# Notebook: a designed minibinder against mini-ribonuclease 3

The target is mini-ribonuclease 3 from an unclassified *Paenibacillus*.

Target sequence: MTGHLDNGDGSEVVVSGVNPLALHHPPKKSGLVNPVVLAYMGDAVFELLVRQYLISLPNNKSHHLHKEATKMVSAKAQRELLERWLPHLTEEESDIVRRGRNTKSGAPPKNADPADYRKATALECLVGYLYFEGRLERLGELFHIALADRE

Starting binder sequence: MSFDEQFDDFMDDFGSEYGLSPDTKEKLRDAAREFVEDYAGSSASFDDAFDAFARRVYDNLDEDDEEFNDAIWRFLRHFKVFLILWARRNNQ

This is the structural model for those sequences.
């Protein structure tokens, strides 16, 4: 079983380095990648998770798939999801979220809640980070929190 | 490929993905080109200059609904990434 490592003596097991879709890595360690670049990738990965979920549902109509996906990936939806993730994050994951929140990605829209876009960026930064780290099982665990809310 | 060619390709590819009107796409193209030209002669940090640019983009667009704002937010992210990667390939 390649790519599986036990961290030892009762510590939380970290499964690293196994992502068959990671054909091309950034030229830096994931933790050193610019948070906006991580969020760029995290945007695509989060959309993939949302779309996989939506096509698995019974009675889906193709006309509504785009609309439902757009709602689930909106900045507001991502901010709300991040808030529910926060108590479940490791210290490492919390550091990545903090970096994503603090990155200068531009001023928010003047009539929008500024926290929505900063937190949405932080969520996507963490998603991109976990993707490049090969922590796909962890991504699934966090995404499942979104699914529990939708019953 | 020149910066101008890559910039034009980026702008063409982006607009079709997010459903932005031709008028909005043209306004974004003009603002983005102006930013690049202004920043090339500037001593400001890239992050600070880009943040100011983003604020100007929102201030100059008339639409203000959630889907539109999200689309502009993603444009700004993708454009910043485009610039970061172009600079890395051509300055390093």
């Amino acid at each position: 079983m390649t790519g599986h490592l036990d961290n030892g003596d009762g510590s939380e097991v970290v499964v690293s380095g196994v992502n068959p879709l990671a054909l091309h890595h950034p030229p830096k360690k994931s933790g050193l990648v610019n948070p906006v670049v991580l969020a760029y990738m995290g945007d695509a990965v989060f959309e993939l998770l949302v779309r996989q979920y939506l096509i698995s549902l019974p009675n889906n109509k193709s006309h509504h798939l785009h609309k439902e996906a757009t709602k689930m990936v909106s900045a507001k939806a991502q901010r709300e999801l991040l808030e529910r993730w926060l108590p479940h994050l490791t210290e490492e994951e919390s550091d990545i979220v903090r970096r994503g929140r603090n990155t200068k990605s531009g001023a928010p829209p003047k009539n929008a809640d500024p926290a929505d876009y900063r937190k949405a960026t932080a969520l996507e930064c963490l998603v991109g980070y976990l993707y490049f780290e090969g922590r796909l099982e962890r991504l699934g665990e966090l995404f499942h929190i979104a699914l529990a809310d939708r019953e | 490929m020149s910066f101008d060619e890559q910039f034009d390709d980026f702008m063409d590819d982006f607009g079709s993905e997010y459903g932005l009107s031709p008028d909005t796409k043209e306004k974004l193209r003009d603002a983005a080109r102006e930013f690049v030209e202004d920043y090339a002669g500037s001593s400001a940090s890239f992050d600070d200059a880009f943040d100011a640019f983003a604020r100007r983009v929102y201030d100059n667009l008339d639409e203000d609904d959630e889907e539109f704002n999200d689309a502009i937010w993603r444009f700004l992210r993708h454009f910043k990434v485009f610039l970061i990667l172009w600079a890395r390939r051509n300055n390093q």

Every structure and every binding outcome below is computed, the outcomes being predictions made by scoring modelled interfaces, and nothing here has been measured.

## 1. Position 81

Consider alanine in place of Val81, which is predicted to improve binding. The variant becomes the parent sequence.

Val81 sits on the binder's helix 4, where it touches target Val36, Val37 and Tyr40. Alanine keeps only the contact with Tyr40. Nearby, the binder's His78 gains a hydrogen bond to target Asp43, while Arg77 and Lys80 both reach target Ser105; Arg77 gives up its contact with Tyr40. A likely reading is that the smaller side chain lets its neighbours settle better, which outweighs the lost nonpolar contact.

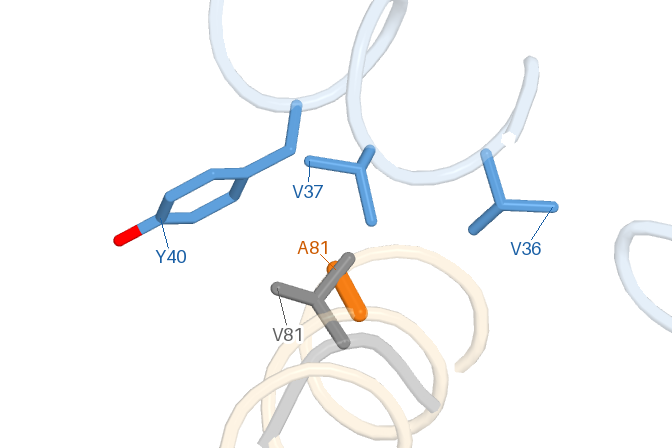
Close-up of alanine in place of Val81, with target residues Val36, Val37 and Tyr40; the old side chain is gray, the new one orange and the target blue. The close-ups each come from a single predicted structure, whose polar contacts are dashed; the discussion ignores those that don't recur across predictions.

## 2. Positions 74 and 81

The binder is altered by two mutations, lysine in place of Arg74 and arginine in place of Ala81. Its predicted grip on the target is greatly loosened, and the parent sequence stands.

In the parent, Arg74 on helix 4 forms salt bridges with target Asp43 and Glu124, and hydrogen bonds to Gln78 and to the backbone of Val73. Ala81 rests against target Tyr40. The model finds no dependable arrangement for the variant, so its new contacts cannot be read. Lysine keeps the positive charge but has fewer groups for hydrogen bonding, which may matter at so busy a position. Arginine at 81 is also much larger than alanine, and the two effects cannot be separated here.

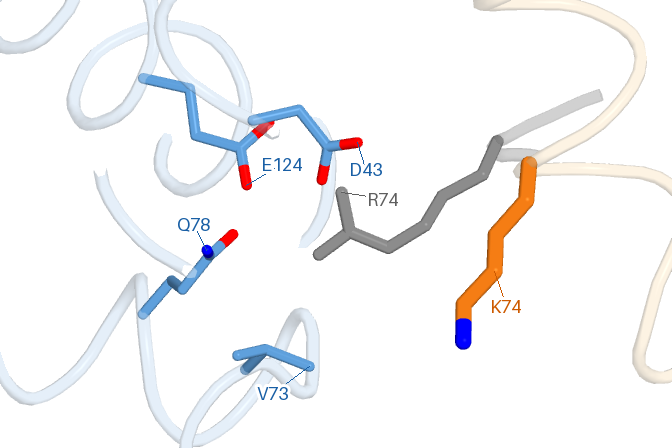
Close-up of lysine in place of Arg74, laid onto the earlier design's pose, with target residues Asp43, Val73, Gln78 and Glu124.

## 3. Positions 77 and 88

Predicted binding strength for the variant with alanine in place of Arg77 and histidine in place of Arg88 seems far lower than for the parent sequence, which is kept.

Arg77, on helix 4, touches target Ala39 and Ser105, hydrogen-bonds to Thr121 and pairs its charge with Glu124. Arg88, near the end of the same helix, lies against target Pro27 and Lys28, the latter a like charge. The variant's pose is too uncertain to show what replaces these contacts. Alanine cannot supply the charge or the hydrogen bond of Arg77, a plausible source of the loss, though the share due to histidine is unknown.

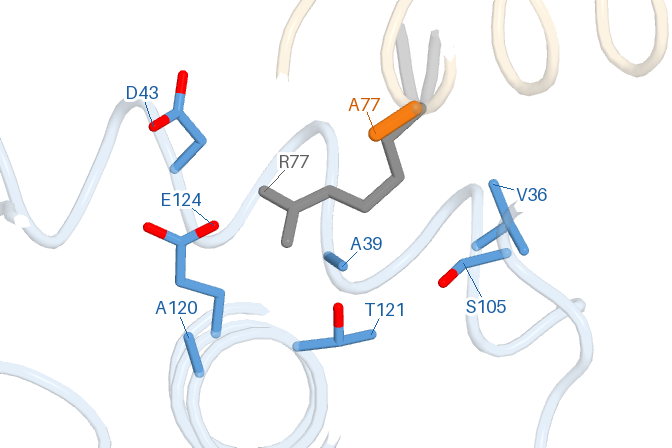
Close-up of alanine in place of Arg77, laid onto the earlier design's pose, with target residues Val36, Ala39, Asp43, Ser105, Ala120, Thr121 and Glu124.

## 4. Positions 48, 50 and 59

Swapped into the parent sequence together, alanine in place of Asp48, valine in place of Phe50 and lysine in place of Asp59 are predicted to impair binding severely. The parent sequence is unchanged.

All three positions lie on helix 3. Asp48 forms a salt bridge with target Lys104, Asp59 forms one with target Lys110, and Phe50 rests on Gly106. No reliable pose emerges for the variant. The charge changes offer a reasonable explanation: alanine removes one acidic partner, and lysine puts a positive charge where a positive target residue had been paired. The part played by valine remains open.

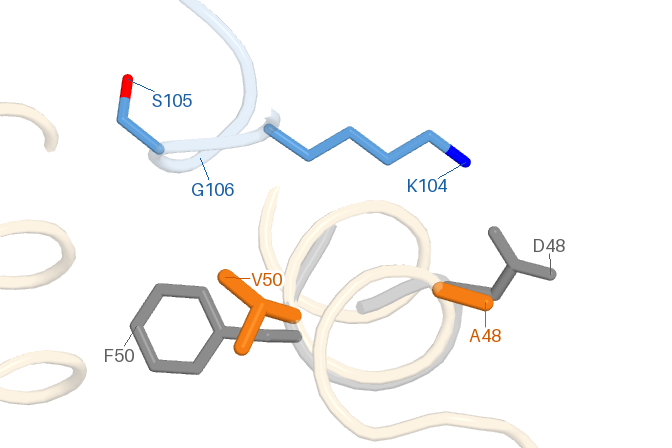
Close-up of valine in place of Phe50 and alanine in place of Asp48, laid onto the earlier design's pose, with target residues Lys104, Ser105 and Gly106.

## 5. Position 84

Consider asparagine in place of Ile84, which is predicted to worsen binding. The parent sequence carries on as before.

Ile84, on helix 4, covers target Val36 and Val37. Asparagine leaves both valines and touches target Asn34 instead. The likely cause is a mismatch in polarity: a polar amide is a poor substitute for a greasy side chain beside two valines, and the contact with Asn34 does not appear to make up for it. With only one mutation present, the predicted loss belongs to this position.

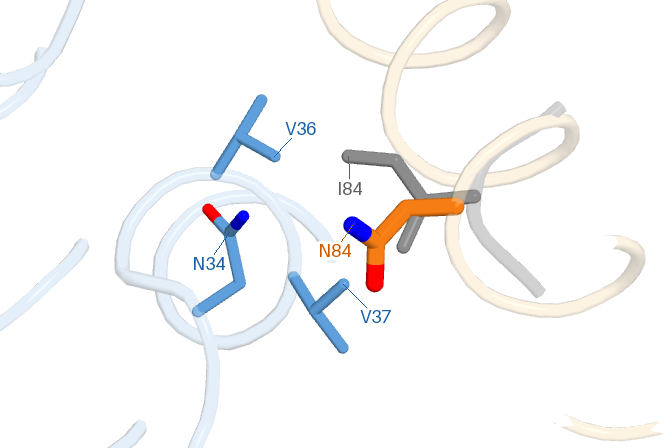
Close-up of asparagine in place of Ile84, with target residues Asn34, Val36 and Val37.

## 6. Position 74

The binder is altered by glutamine in place of Arg74. Its predicted grip on the target is greatly loosened, so the parent sequence is retained.

Arg74 again starts with its salt bridges to target Asp43 and Glu124 and its hydrogen bonds to Gln78 and the backbone of Val73. Once more the modelled complex is too unsettled for a comparison of contacts. Glutamine can hydrogen-bond but carries no charge, so it cannot form either salt bridge. Unlike the earlier lysine variant, this one changes nothing else, which makes Arg74 itself look important.

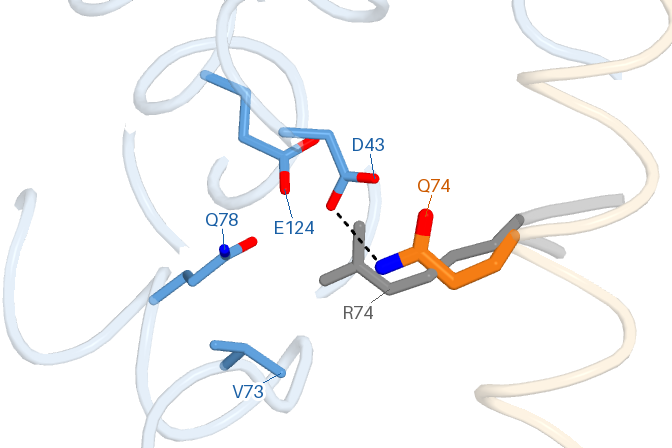
Close-up of glutamine in place of Arg74, with target residues Asp43, Val73, Gln78 and Glu124.

## 7. Positions 51 and 54

Predicted binding strength for the variant with serine in place of Asp51 and valine in place of Ala54 seems far lower than for the parent sequence, which stays in place.

On helix 3, Asp51 hydrogen-bonds to the backbone of target Ala107, and Ala54 lies close against target Gly106 and Ala107. The variant yields no trustworthy pose. Valine's extra bulk may be hard to fit where alanine already sits close, and serine is shorter than aspartate and uncharged. The pair was changed together, so neither can be singled out.

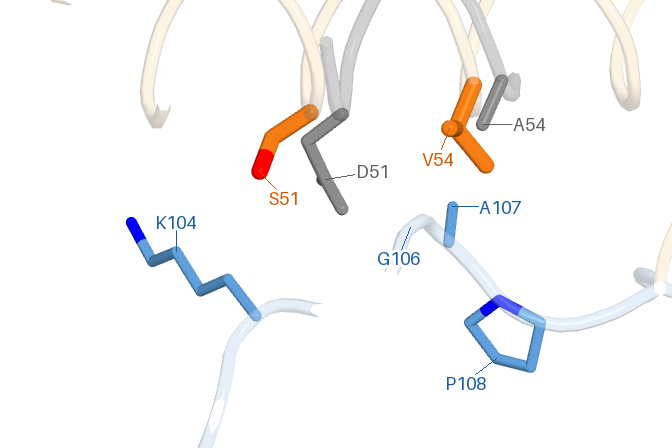
Close-up of valine in place of Ala54 and serine in place of Asp51, laid onto the earlier design's pose, with target residues Lys104, Gly106, Ala107 and Pro108.

## 8. Positions 73 and 77

Swapped into the parent sequence, histidine in place of Trp73 and methionine in place of Arg77 are together predicted to impair binding. The parent sequence does not change.

Trp73, on helix 4, covers target Tyr117 and Ala120. Histidine keeps Tyr117, loses Ala120 and gains a hydrogen bond to Thr121. Methionine at 77 touches target Ala39 and Asp43 but gives up the salt bridge with Glu124, the hydrogen bond to Thr121 and the contact with Ser105. The lost charge pairing and the smaller aromatic surface both fit the result, in proportions that cannot be known from this pair.

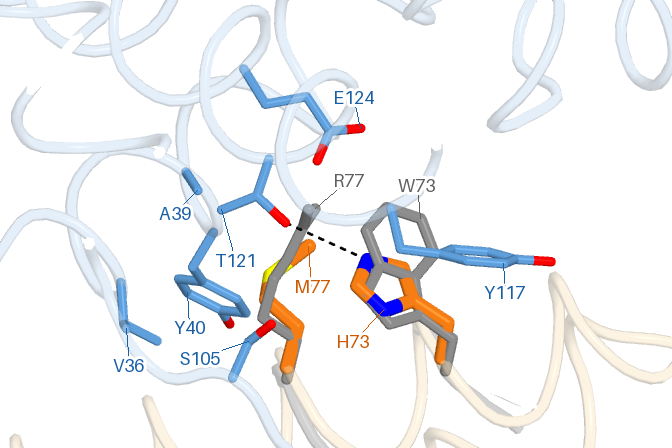
Close-up of methionine in place of Arg77 and histidine in place of Trp73, with target residues Val36, Ala39, Tyr40, Ser105, Tyr117, Thr121 and Glu124.

## 9. Positions 54 and 80

Consider serine in place of Ala54 with arginine in place of Lys80, which is predicted to worsen binding. The parent sequence remains the reference.

Serine keeps the contacts of Ala54 with target Gly106 and Ala107. Arginine at 80, on helix 4, keeps Lys80's contacts with target Val36 and Ser105 and its hydrogen bond to the backbone of Lys104, and also touches Lys104 itself. Elsewhere, the binder's Asp48 loses its salt bridge with that same Lys104, and Asp64 loses contact with Asn111. Crowding a second positive charge against Lys104 may disturb its pairing with Asp48, though the serine cannot be ruled out as a contributor.

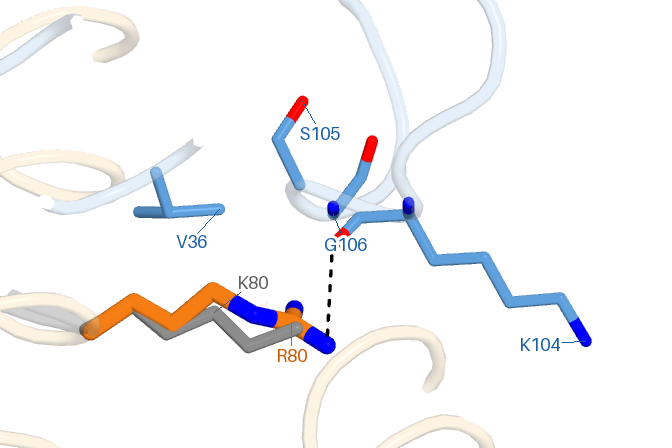
Close-up of arginine in place of Lys80, with target residues Val36, Lys104, Ser105 and Gly106.

## 10. Positions 62 and 78

The binder is altered by glutamine in place of Asp62 and asparagine in place of His78. Its predicted grip on the target is tightened, and this variant becomes the new parent sequence.

Asp62, in a loop, has no steady contact with the target. Glutamine there touches target Pro109 and Lys110 and hydrogen-bonds to the backbone of Lys110. Asparagine at 78, on helix 4, keeps both the contact with Tyr40 and the hydrogen bond to Asp43. The binder's Tyr58 also gains a hydrogen bond to the backbone of Ala107, while Asp64 loses its hold on Asn111. The new contacts at 62 are a plausible source of the gain, but the mutations were not tested apart.

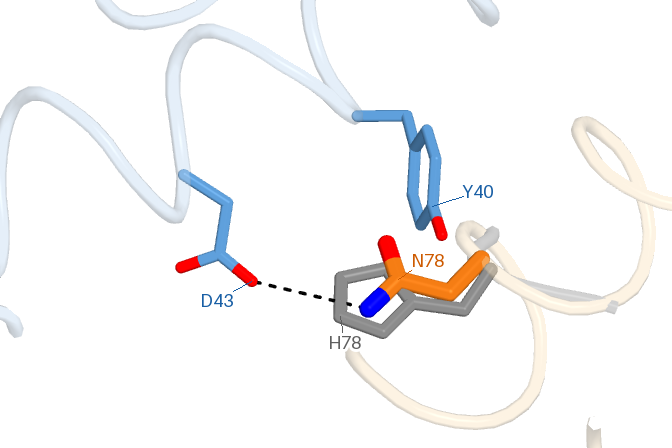
Close-up of asparagine in place of His78, with target residues Tyr40 and Asp43.

## 11. Positions 47 and 85

Predicted binding strength for the variant with methionine in place of Asp47 and arginine in place of Leu85 seems far lower than for the parent sequence, which is kept.

Asp47, on helix 3, lies against target Lys104; Leu85, on helix 4, lies against target Val37. The variant has no pose firm enough to interpret. Both mutations go against their surroundings: one removes a negative charge beside a lysine, the other sets a positive charge beside a valine. Either or both could account for the loss.

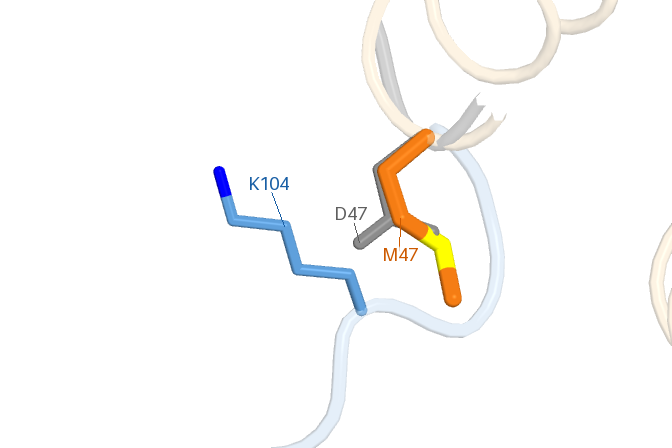
Close-up of methionine in place of Asp47, laid onto the earlier design's pose, with target residue Lys104.

## 12. Positions 9, 36 and 50

Swapped into the parent sequence, isoleucine in place of Asp9, alanine in place of the binder's Val36 and histidine in place of Phe50 are together predicted to boost binding. The variant is carried forward as the parent sequence.

Positions 9 and 36, on helices 1 and 2, have no steady contact with the target before or after. On helix 3, Phe50 rests on target Gly106, whereas histidine only grazes it. Two contacts made by other residues, Ala54 with Ala107 and Arg77 with Thr121, also disappear. The contacts therefore do not explain the improvement, and no single mutation can be credited.

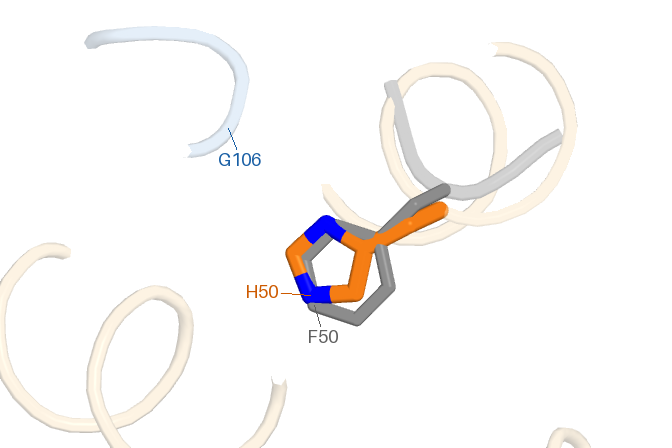
Close-up of histidine in place of Phe50, with target residue Gly106.

## 13. Positions 17, 32 and 54

Consider arginine in place of Glu17, serine in place of Ala32 and serine in place of Ala54, which together are predicted to leave binding about the same. The parent sequence is not replaced.

Glu17, in a loop, grazes target His66; arginine there forms a salt bridge with target Asp43. Position 32 stays clear of the target, and position 54 has only a slight contact with Ala107 with either side chain. Asp43 is already paired with the binder's Arg74, which may be why another positive partner adds little.

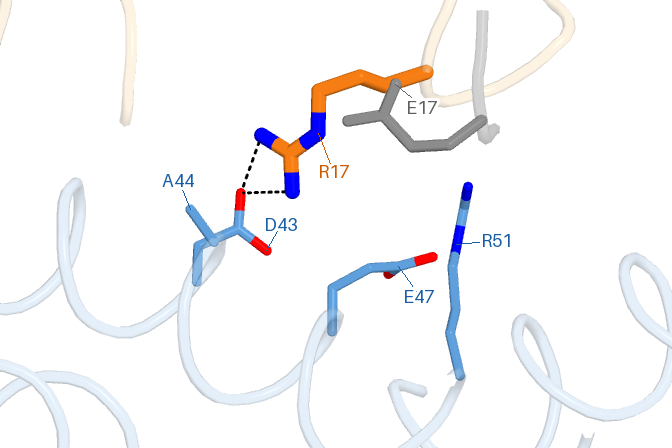
Close-up of arginine in place of Glu17, with target residues Asp43, Ala44, Glu47 and Arg51.

## 14. Positions 47 and 77

The binder is altered by asparagine in place of Asp47 and tyrosine in place of Arg77. Its predicted grip on the target is greatly loosened, and the parent sequence holds.

Asp47 touches target Lys104. Arg77 touches target Val36, Ala39 and Ser105, hydrogen-bonds to Thr121 and forms a salt bridge with Glu124. The variant's placement on the target is not dependable. Both mutations remove a charge that faces an opposite one, a reasonable though unproven cause, and their effects remain entangled.

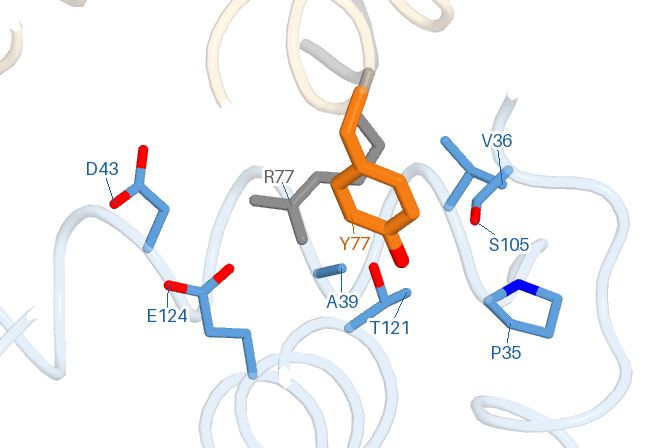
Close-up of tyrosine in place of Arg77, laid onto the earlier design's pose, with target residues Pro35, Val36, Ala39, Asp43, Ser105, Thr121 and Glu124.

## 15. Positions 58 and 78

Predicted binding strength for the variant with glutamine in place of Tyr58 and histidine in place of Asn78 seems lower than for the parent sequence, which is retained.

Tyr58, on helix 3, hydrogen-bonds to the backbone of target Ala107 and covers Ala107, Pro108, Pro109 and Lys110. Glutamine keeps the hydrogen bond but touches only Pro108. Histidine at 78 still touches Tyr40 and Asp43 but loses the hydrogen bond to Asp43. The binder's Asp51 also loses its hydrogen bond to the backbone of Ala107. Replacing a broad aromatic ring with a slimmer side chain probably costs contact here, while the change at 78 may add to the loss.

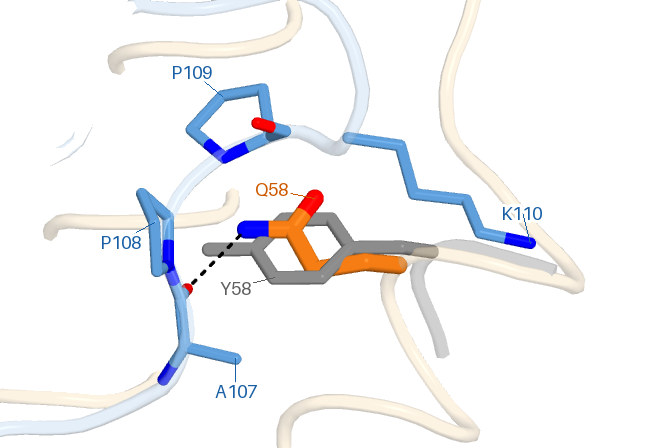
Close-up of glutamine in place of Tyr58, with target residues Ala107, Pro108, Pro109 and Lys110.

## 16. Position 67

Swapped into the parent sequence, alanine in place of Glu67 is predicted to leave binding about the same. The parent sequence stays as it is.

Glu67, at helix 4, touches target Thr70, and alanine barely reaches it. Arg77 regains a contact with Thr121. Glu67 has no charged partner on the target, so trimming it probably gives up little.

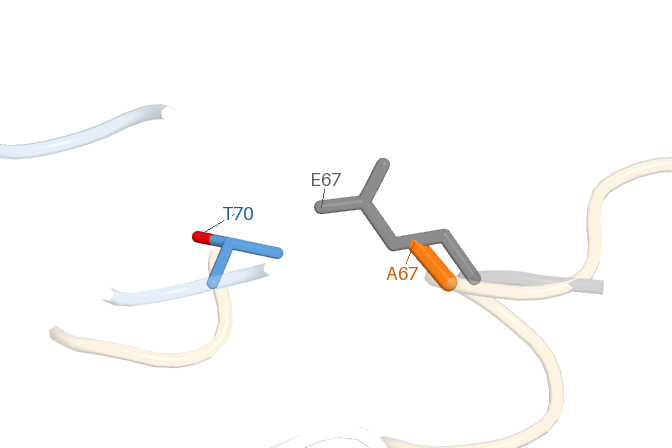
Close-up of alanine in place of Glu67, with target residue Thr70.

## The final design

The overall best is the variant from the twelfth trial, carrying isoleucine at 9, alanine at 36, histidine at 50, glutamine at 62, asparagine at 78 and alanine at 81. It is predicted to bind far better than the starting design.

Final binder sequence: MSFDEQFDIFMDDFGSEYGLSPDTKEKLRDAAREFAEDYAGSSASFDDAHDAFARRVYDNLQEDDEEFNDAIWRFLRNFKAFLILWARRNNQ

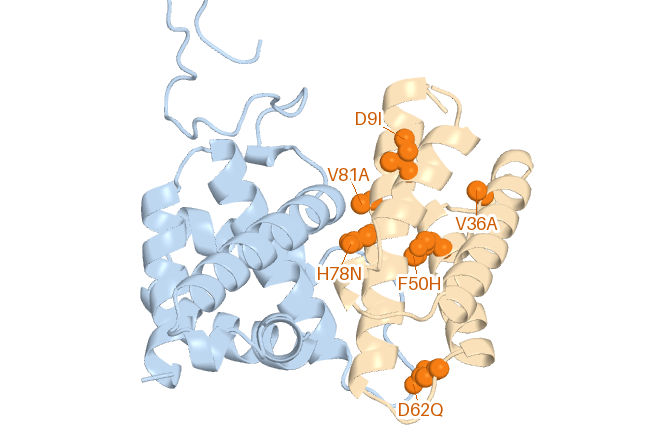
The whole final complex, with the target pale blue, the binder pale orange and the side chains that differ from the start shown as orange spheres.

## What this target wants from a binder

The predictions most clearly favor arginine at 74, facing target Asp43 and Glu124. Glutamine alone brings a large predicted loss, and lysine fares no better in company with another mutation. Arginine at 77 also looks valuable beside Glu124 and Thr121: alanine, methionine and tyrosine all accompany losses, though always with a second mutation.

Beside target Val36 and Val37, position 84 favors a nonpolar side chain, as the asparagine variant shows on its own. Leucine at 85 fits the same pattern less certainly. Position 81 favors small alanine over valine, so filling every gap is not always an advantage.

Around target Lys104 and Lys110, the predictions lean towards acids at 47, 48 and 59, and against added positive charge. Aspartate at 51 may help hold the backbone of Ala107. These lessons come from combined mutations and stay tentative. So does the preference for broad aromatic side chains at 58, along the target's prolines, and at 73, against Tyr117 and Ala120.

Glutamine at 62 and asparagine at 78 are favored as a pair, with their separate shares unknown. Position 54 accepts serine in one combination, while valine appears only in a variant with a large predicted loss, so keeping it small is the cautious choice. Position 67 tolerates alanine, which leaves it open to change for other reasons. The gain that came with the mutations at 9, 36 and 50 is a reminder that contacts alone do not account for every prediction.